Binding this site poses a mixed chemical problem. The target, a RimJ/RimL family protein N-acetyltransferase from Actinomycetes, offers greasy side chains (Val50, Ile62, Phe65) close to acids (Asp53, Asp64, Glu76) and bases (Arg26, Lys66). A binder has to cover the first group without leaving the charged ones unanswered. The binder here is a nanobody, and both chains are numbered sequentially as shown. Substitutions are tried in turn, each on the best design so far. All structures and changes in binding come from a computer model's judgment, not from a laboratory, so whether any design really binds is unknown.

Target sequence: MSVFAQAVHALLDVVRSRAVTWGCRRLYLTSEPDNTAAHSAWTNLGFTNVPGDHNVNGVSVITDFKGPDKSRAVYELIIK

Starting nanobody sequence: QVQLVESGGGLVQPGGSLRLSCAASGSTSGIFTTGWYRQAPGEQRESVASMFSSGSTAYADSVKGRFTISRDNAKNTVALQMNSLKPEDTAVYYCHALVYERGRFIRYWGQGTQVTVSS

Folding the sequences together gives this model.
Amino acid sequence: MSVFAQAVHALLDVVRSRAVTWGCRRLYLTSEPDNTAAHSAWTNLGFTNVPGDHNVNGVSVITDFKGPDKSRAVYELIIK
Amino acid sequence: QVQLVESGGGLVQPGGSLRLSCAASGSTSGIFTTGWYRQAPGEQRESVASMFSSGSTAYADSVKGRFTISRDNAKNTVALQMNSLKPEDTAVYYCHALVYERGRFIRYWGQGTQVTVSS
């Protein structure tokens, strides 16, 4: 696991802990539609690619998610 | 289910203004984004302006500085103020909601309101 990946895991652990304290049940992240590295990273951390309008290289994408011409892949983590 | 009803379309001269309004009803608690799309004859439907649940906004480049999206949470309405209208703004304008339901995002559309900009 790279130093970057270790930092992401540590940050996610803090976010999960804070979310539990605040009663939050879901975390969301987005990435550019063609970012397969982000897709792999988020799914390895337990995020699910939220179904959207179409697929780009096997990744589900939501058209205009961040506004006009800003489509995104969306990832969700359910906190138990 | 979300129902969307647009109003405020019409015929206006170039340089004029119109205000579109959209009322949302039904199961509105899951609304993530509301906004406006438009479709001109022979063209694909395009996003014009978006209002996020946070209150943040986003605009298509072609309308920045001329159009303003606003929200009235008490009335579950979103409005589009359109100033300095041009013939290329002629289109059917659709109110739109992006709603998170049962593990996925689903889109709801109004019936559309015609905006015609012509001298």

In the starting model, the binder's CDR3 does much of the work: Leu98 and Phe105 cover target Ile62 and Phe65, Tyr100 meets Arg26 and Glu76, and Arg107 pairs with Asp53. Phe32 in CDR1 lies against Phe65, and Phe52 in CDR2 against Lys66.

Briefly: Arg107 to Gln in CDR3 of the starting design, and binding?

Prediction: Impairs it. Arg107 forms a salt bridge with target Asp53 and a hydrogen bond to the backbone of Thr63. Gln107 keeps only a hydrogen bond to Asp53. The likely reason is charge: Gln is polar but neutral, so it cannot replace the salt bridge. The starting design remains the running best.

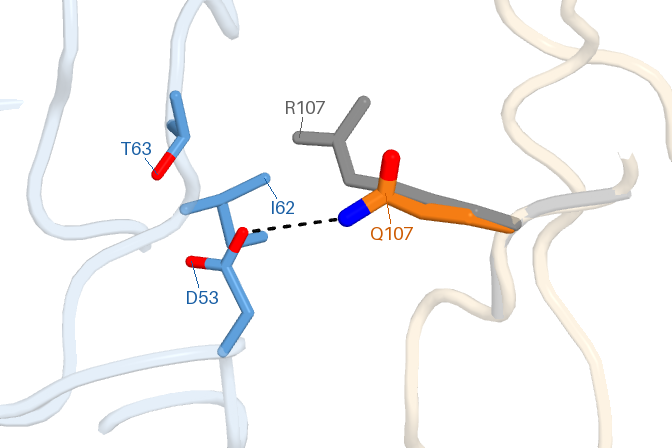
Arg107 to Gln near target Asp53, Ile62 and Thr63, with the old side chain gray, the new one orange and the target's residues blue. Only one of the repeated predictions is pictured each time, with dashes for its possible hydrogen bonds; a bond that most other predictions lack is treated as absent in the text.

Is Phe52 to Gly, in CDR2 of the running best, expected to be affinity-enhancing or affinity-reducing?

Prediction: Expected to be strongly reducing. Phe52 rests against target Lys66, and Gly has no side chain with which to do the same. The model cannot place this variant reliably, so its new contacts are unknown, but loss of the aromatic surface is a plausible cause. The substitution is not kept.

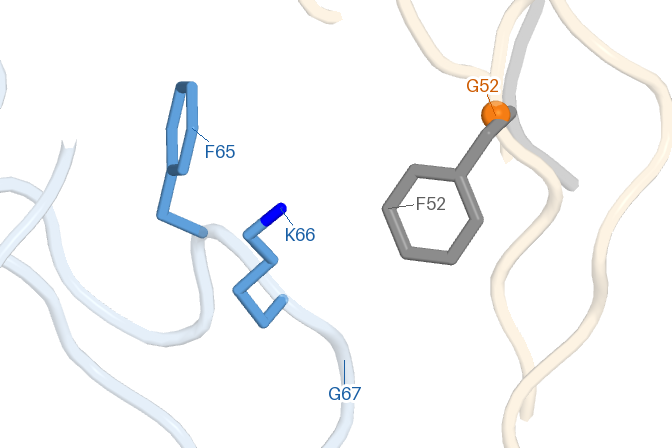
Phe52 to Gly, laid onto the earlier design's pose, near target Phe65, Lys66 and Gly67.

Is binding gained or reduced with Phe52 to Ser at that same CDR2 position?

Prediction: Reduced, by a large margin. The contact at stake is again the one between Phe52 and target Lys66. Ser is small and polar, so it probably cannot supply the broad surface of Phe. The variant's pose is too uncertain to show what Ser52 does instead, and the running best stands.

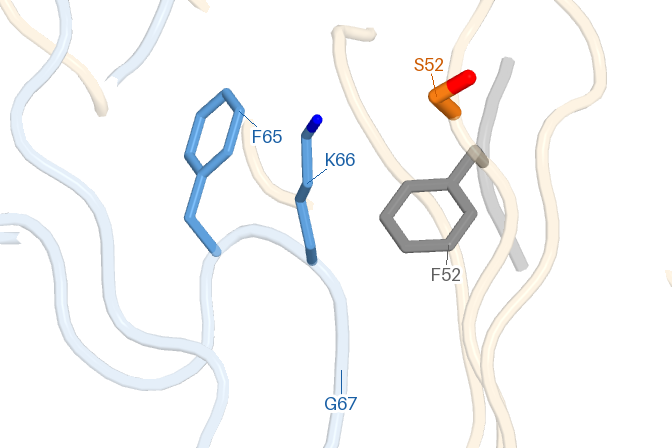
Phe52 to Ser near target Phe65, Lys66 and Gly67.

Does the pair Arg104 to Ser and Arg107 to Met, both in CDR3, leave the running best's binding intact?

Prediction: No, it impairs binding severely. Arg104 lies along target Pro51, while Arg107 holds Asp53 and the backbone of Thr63. Met cannot form a salt bridge, which may explain much of the loss, but the pair alone cannot divide the blame. The variant has no dependable modelled pose, and neither substitution is carried forward.

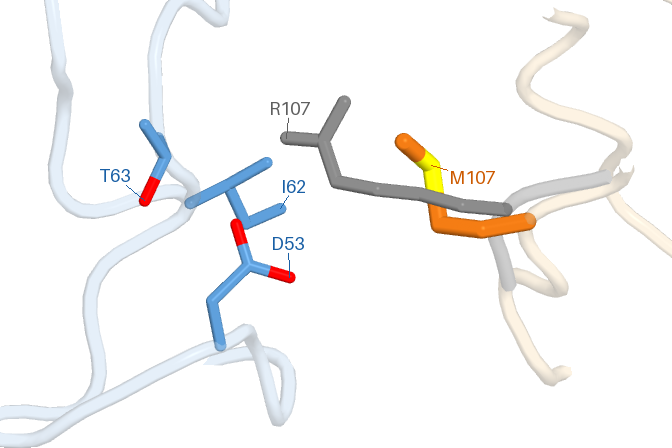
Arg107 to Met from the paired design, laid onto the earlier design's pose, near target Asp53, Ile62 and Thr63.

I am working through a panel of designs and would really appreciate your view: does Phe105 to Leu in CDR3 make the binder stick better to the target?

Prediction: No, it makes binding worse. Leu105 still touches the same target residues as Phe105 did, Val50, Ile62 and Phe65, and binder Phe32 even gains contact with Tyr28. The list of contacts therefore doesn't explain the drop. One possibility is that Leu, being smaller and not aromatic, fills the greasy patch less well. Phe105 stays.

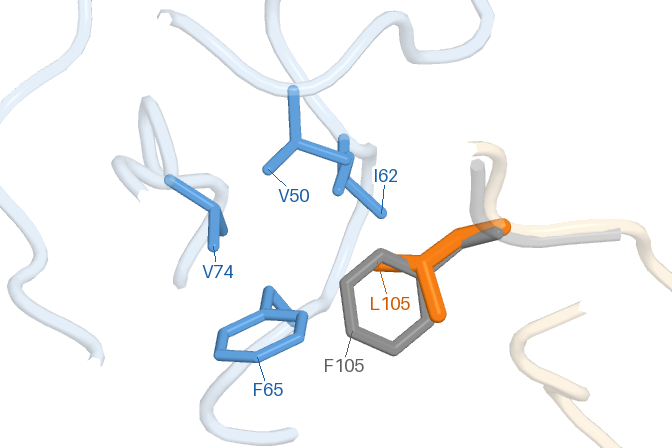
Phe105 to Leu near target Val50, Ile62, Phe65 and Val74.

Briefly: Arg107 to Met, alone this time on the running best, and binding?

Prediction: Impairs it, by a large margin. This single change is enough for a severe predicted loss, so the earlier pair needs no contribution from Arg104 to Ser to account for its failure. Met is uncharged and greasy, a poor partner for target Asp53. No trustworthy pose emerges for the variant, and Arg107 is retained.

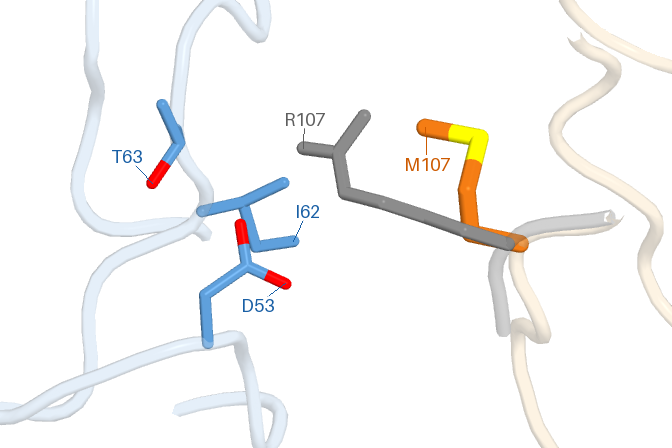
Arg107 to Met as a single change, laid onto the earlier design's pose, near target Asp53, Ile62 and Thr63.

Is Arg107 to Gly expected to be affinity-enhancing or affinity-reducing in the running best?

Prediction: Expected to be reducing, though less drastically than Met. Gly107 makes no lasting contact with the target, so the links to Asp53 and Thr63 vanish, and binder Tyr100 loses its packing against Glu76. Missing charge probably explains the loss. That Met fares worse than no side chain at all suggests a greasy one is especially unwelcome here. The running best is unchanged.

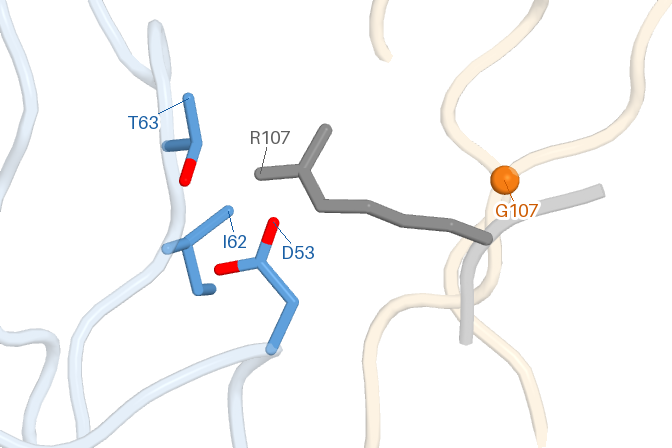
Arg107 to Gly near target Asp53, Ile62 and Thr63.

Is binding gained or reduced when Ala58 to Phe in CDR2 is combined with Arg107 to Tyr in CDR3?

Prediction: Reduced, and heavily. Ala58 makes only slight contact with target Lys66, Gly67 and Pro68, whereas Arg107 carries the salt bridge to Asp53. Tyr has no positive charge to restore that bridge, a likely part of the problem, but the bulky Phe58 could also contribute. The pose is unreliable, and both changes are dropped.

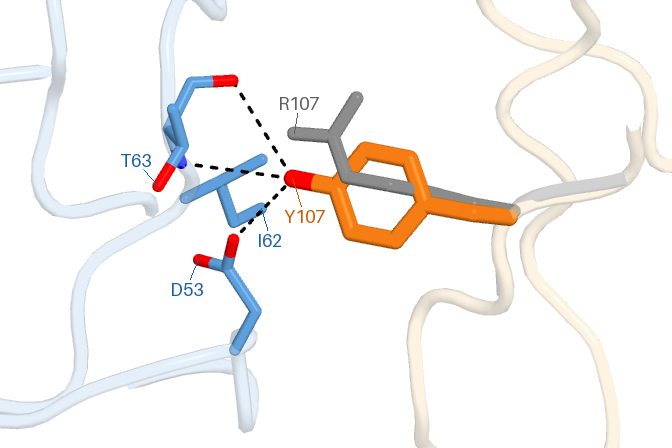
Arg107 to Tyr from the paired design near target Asp53, Ile62 and Thr63.

Does combining Phe32 to Tyr in CDR1 with Gly103 to Arg in CDR3 leave binding intact?

Prediction: Yes, and it improves it. Tyr32 keeps the contact with target Phe65. Position 103, which as Gly only grazes Val50 and Pro51, now forms a salt bridge with Glu76 and lies against Ile78. The new charge pairing is a reasonable explanation, although the two changes are not separated. Both are carried forward in the new running best.

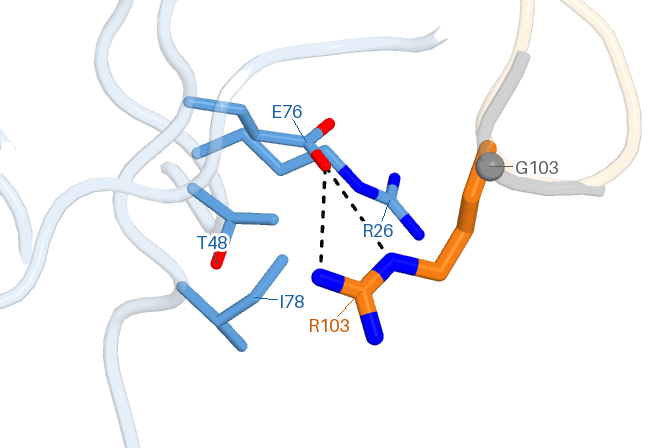
Gly103 to Arg near target Arg26, Thr48, Glu76 and Ile78.

I'd value your view on another design in the panel: does Tyr59 to Ile in CDR2 make the running best stick better to the target?

Prediction: No, binding stays roughly where it was. Tyr59 has only a marginal contact with target Pro68, and Ile59 has the same. With so little at stake, exchanging an aromatic side chain for a branched greasy one probably matters little. The running best keeps Tyr59.

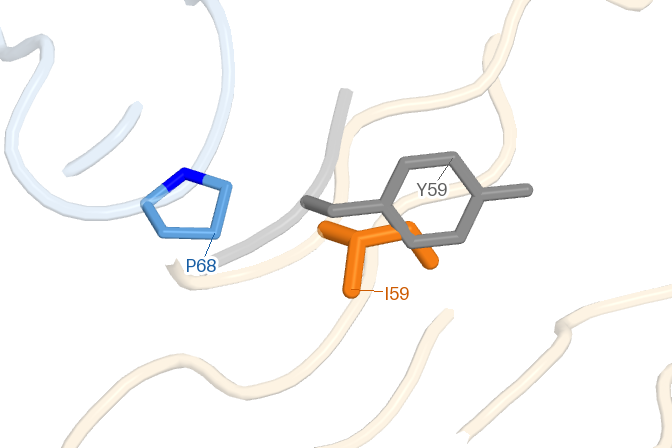
Tyr59 to Ile near target Pro68.

Briefly: Tyr32 to Lys in CDR1 together with Phe52 to Pro in CDR2, and binding?

Prediction: Impairs it. Tyr32 loses its place against target Phe65 and Phe52 its place against Lys66; neither replacement makes a steady contact. Losing two aromatic surfaces at once is the likely cause, but the shares of the two changes cannot be told apart. Tyr32 and Phe52 both remain.

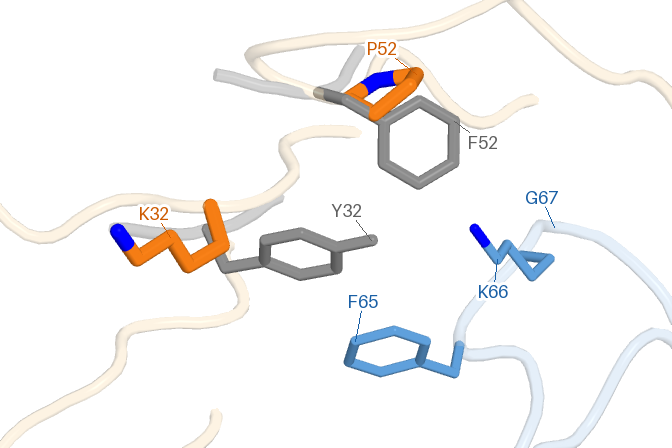
Phe52 to Pro and Tyr32 to Lys near target Phe65, Lys66 and Gly67.

Is the CDR3 pair Tyr100 to Arg and Phe105 to Val expected to be affinity-enhancing or affinity-reducing?

Prediction: Expected to be strongly reducing. In the running best, Tyr100 touches target Arg26 and Tyr28 and hydrogen-bonds to Glu76, while Phe105 covers Val50, Ile62 and Phe65. Val is much smaller than Phe, so poorer cover of that patch is one plausible cause. The new pose is not dependable, and the pair leaves the blame open. Neither change is kept.

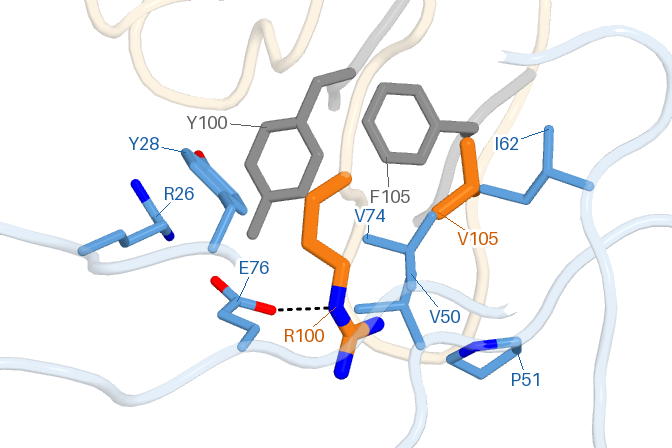
Phe105 to Val and Tyr100 to Arg near target Arg26, Tyr28, Val50, Pro51, Ile62, Val74 and Glu76.

Is binding gained or reduced with Tyr100 to Arg and Arg104 to Tyr, both in CDR3?

Prediction: Neither; it's about unchanged. Arg100 gives up the contacts with target Arg26 and Glu76 but bonds to and lies against Tyr28. Tyr104 still covers Pro51, and Leu98 loses Ile62. Gains and losses may simply balance. Arg100 is evidently tolerated in this pairing, which casts some suspicion on Val105 in the previous design without proving it. The running best stays.

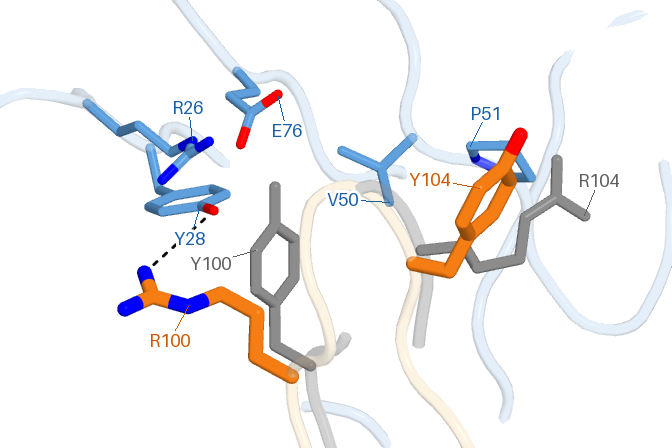
Tyr100 to Arg and Arg104 to Tyr near target Arg26, Tyr28, Val50, Pro51 and Glu76.

Does pairing Arg104 to Pro with Arg107 to Lys in CDR3 leave binding intact?

Prediction: No, it impairs binding. Lys107 keeps the salt bridge to target Asp53 and the hydrogen bond to the backbone of Thr63, but loses its packing on Thr63. Pro104 has only a faint hold on Val50 and Pro51, and Leu98 and Phe105 lose contacts with Ile62 and Val50 respectively. Weaker greasy contact may be the reason, though the pair hides which change matters more. Both are dropped.

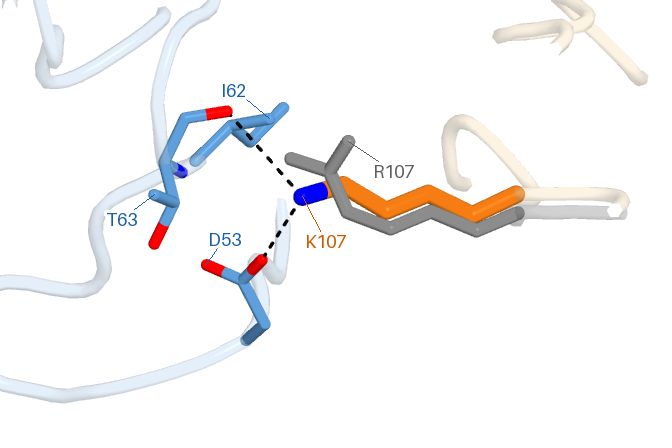
Arg107 to Lys near target Asp53, Ile62 and Thr63.

I'd be grateful for an opinion on one more combination: do Ser50 to Asn in CDR2 and Leu98 to Asp in CDR3 make the binder stick better?

Prediction: No, they make binding much worse. Leu98 sits against target Ile62 and Phe65, both greasy, while Ser50 only brushes Gly67 and Pro68. Placing a negative charge against greasy residues is probably costly, so Asp98 is the likelier culprit, but the pair doesn't isolate it. The pose is uncertain, and the running best holds.

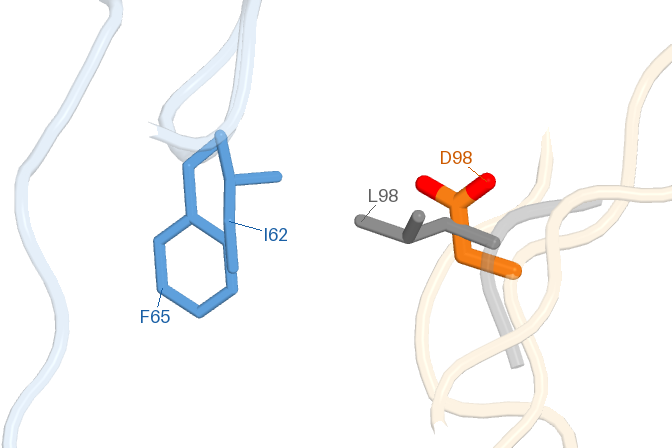
Leu98 to Asp, laid onto the earlier design's pose, near target Ile62 and Phe65.

Briefly: Phe105 to Tyr in CDR3 of the running best, and binding?

Prediction: Improves it. Tyr105 keeps all of Phe105's contacts with target Val50, Ile62 and Phe65 and adds a hydrogen bond to Arg26. Binder Tyr32 also gains one to the backbone of Phe65. The likely benefit is an aromatic ring that still covers the greasy patch while its hydroxyl satisfies a polar neighbor. Tyr105 is carried forward in the new running best.

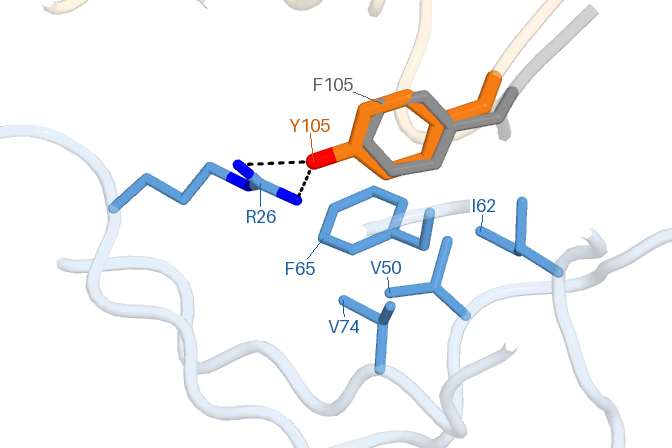
Phe105 to Tyr near target Arg26, Val50, Ile62, Phe65 and Val74.

Is Tyr59 to Trp in CDR2 expected to be affinity-enhancing or affinity-reducing?

Prediction: Expected to be neither. Trp59, like Tyr59, makes only a slight contact with target Pro68. A larger aromatic side chain apparently finds nothing more to hold here, so size seems to matter little at this position. Tyr59 stays.

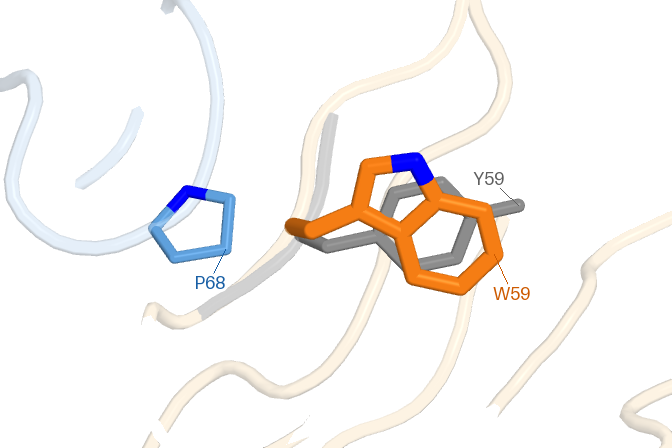
Tyr59 to Trp near target Pro68.

Which design comes out best overall?

Prediction: The one carrying Phe32 to Tyr, Gly103 to Arg and Phe105 to Tyr. Its binding is predicted to be far better than the starting design's, and its interface is modelled with moderate confidence.

Final nanobody sequence: QVQLVESGGGLVQPGGSLRLSCAASGSTSGIYTTGWYRQAPGEQRESVASMFSSGSTAYADSVKGRFTISRDNAKNTVALQMNSLKPEDTAVYYCHALVYERRRYIRYWGQGTQVTVSS

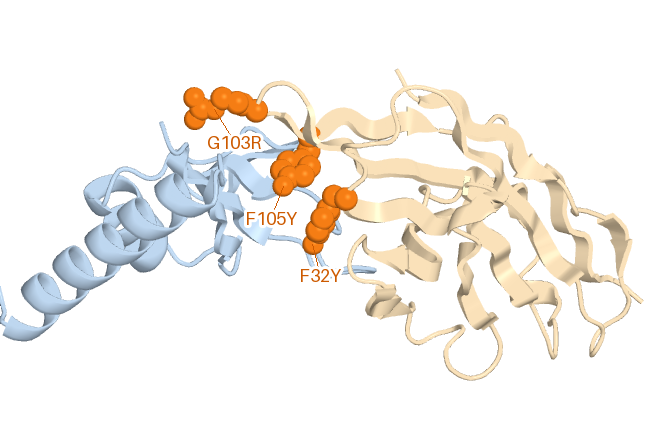
The whole final complex, with the target pale blue, the binder pale orange and the side chains that differ from the start shown as orange spheres.

What does this target want from a binder?

Prediction: The predictions favor a positive charge at 107 to meet target Asp53. Arg is the best choice tried; Gln, Gly and Met all lose binding on their own, Met most heavily. Lys keeps the salt bridge, but was tried only beside Pro104, in a weaker design. Position 105 favors a large aromatic side chain over the greasy patch, with Tyr ahead of Phe and Phe ahead of Leu. Position 52 favors Phe against Lys66, since Gly and Ser are both severely damaging.

Other lessons are less certain. Arg103, paired with Glu76, and Tyr32, against Phe65, arrived together, so their separate worth is unknown. Leu98 probably should stay greasy, though Asp98 was tried only alongside Asn50. Positions 100 and 104 tolerate Arg and Tyr when changed together, and position 59 accepts Ile or Trp without benefit. Above all, the predictions advise against leaving Asp53 without a charged partner or trimming the aromatic side chains at 52 and 105.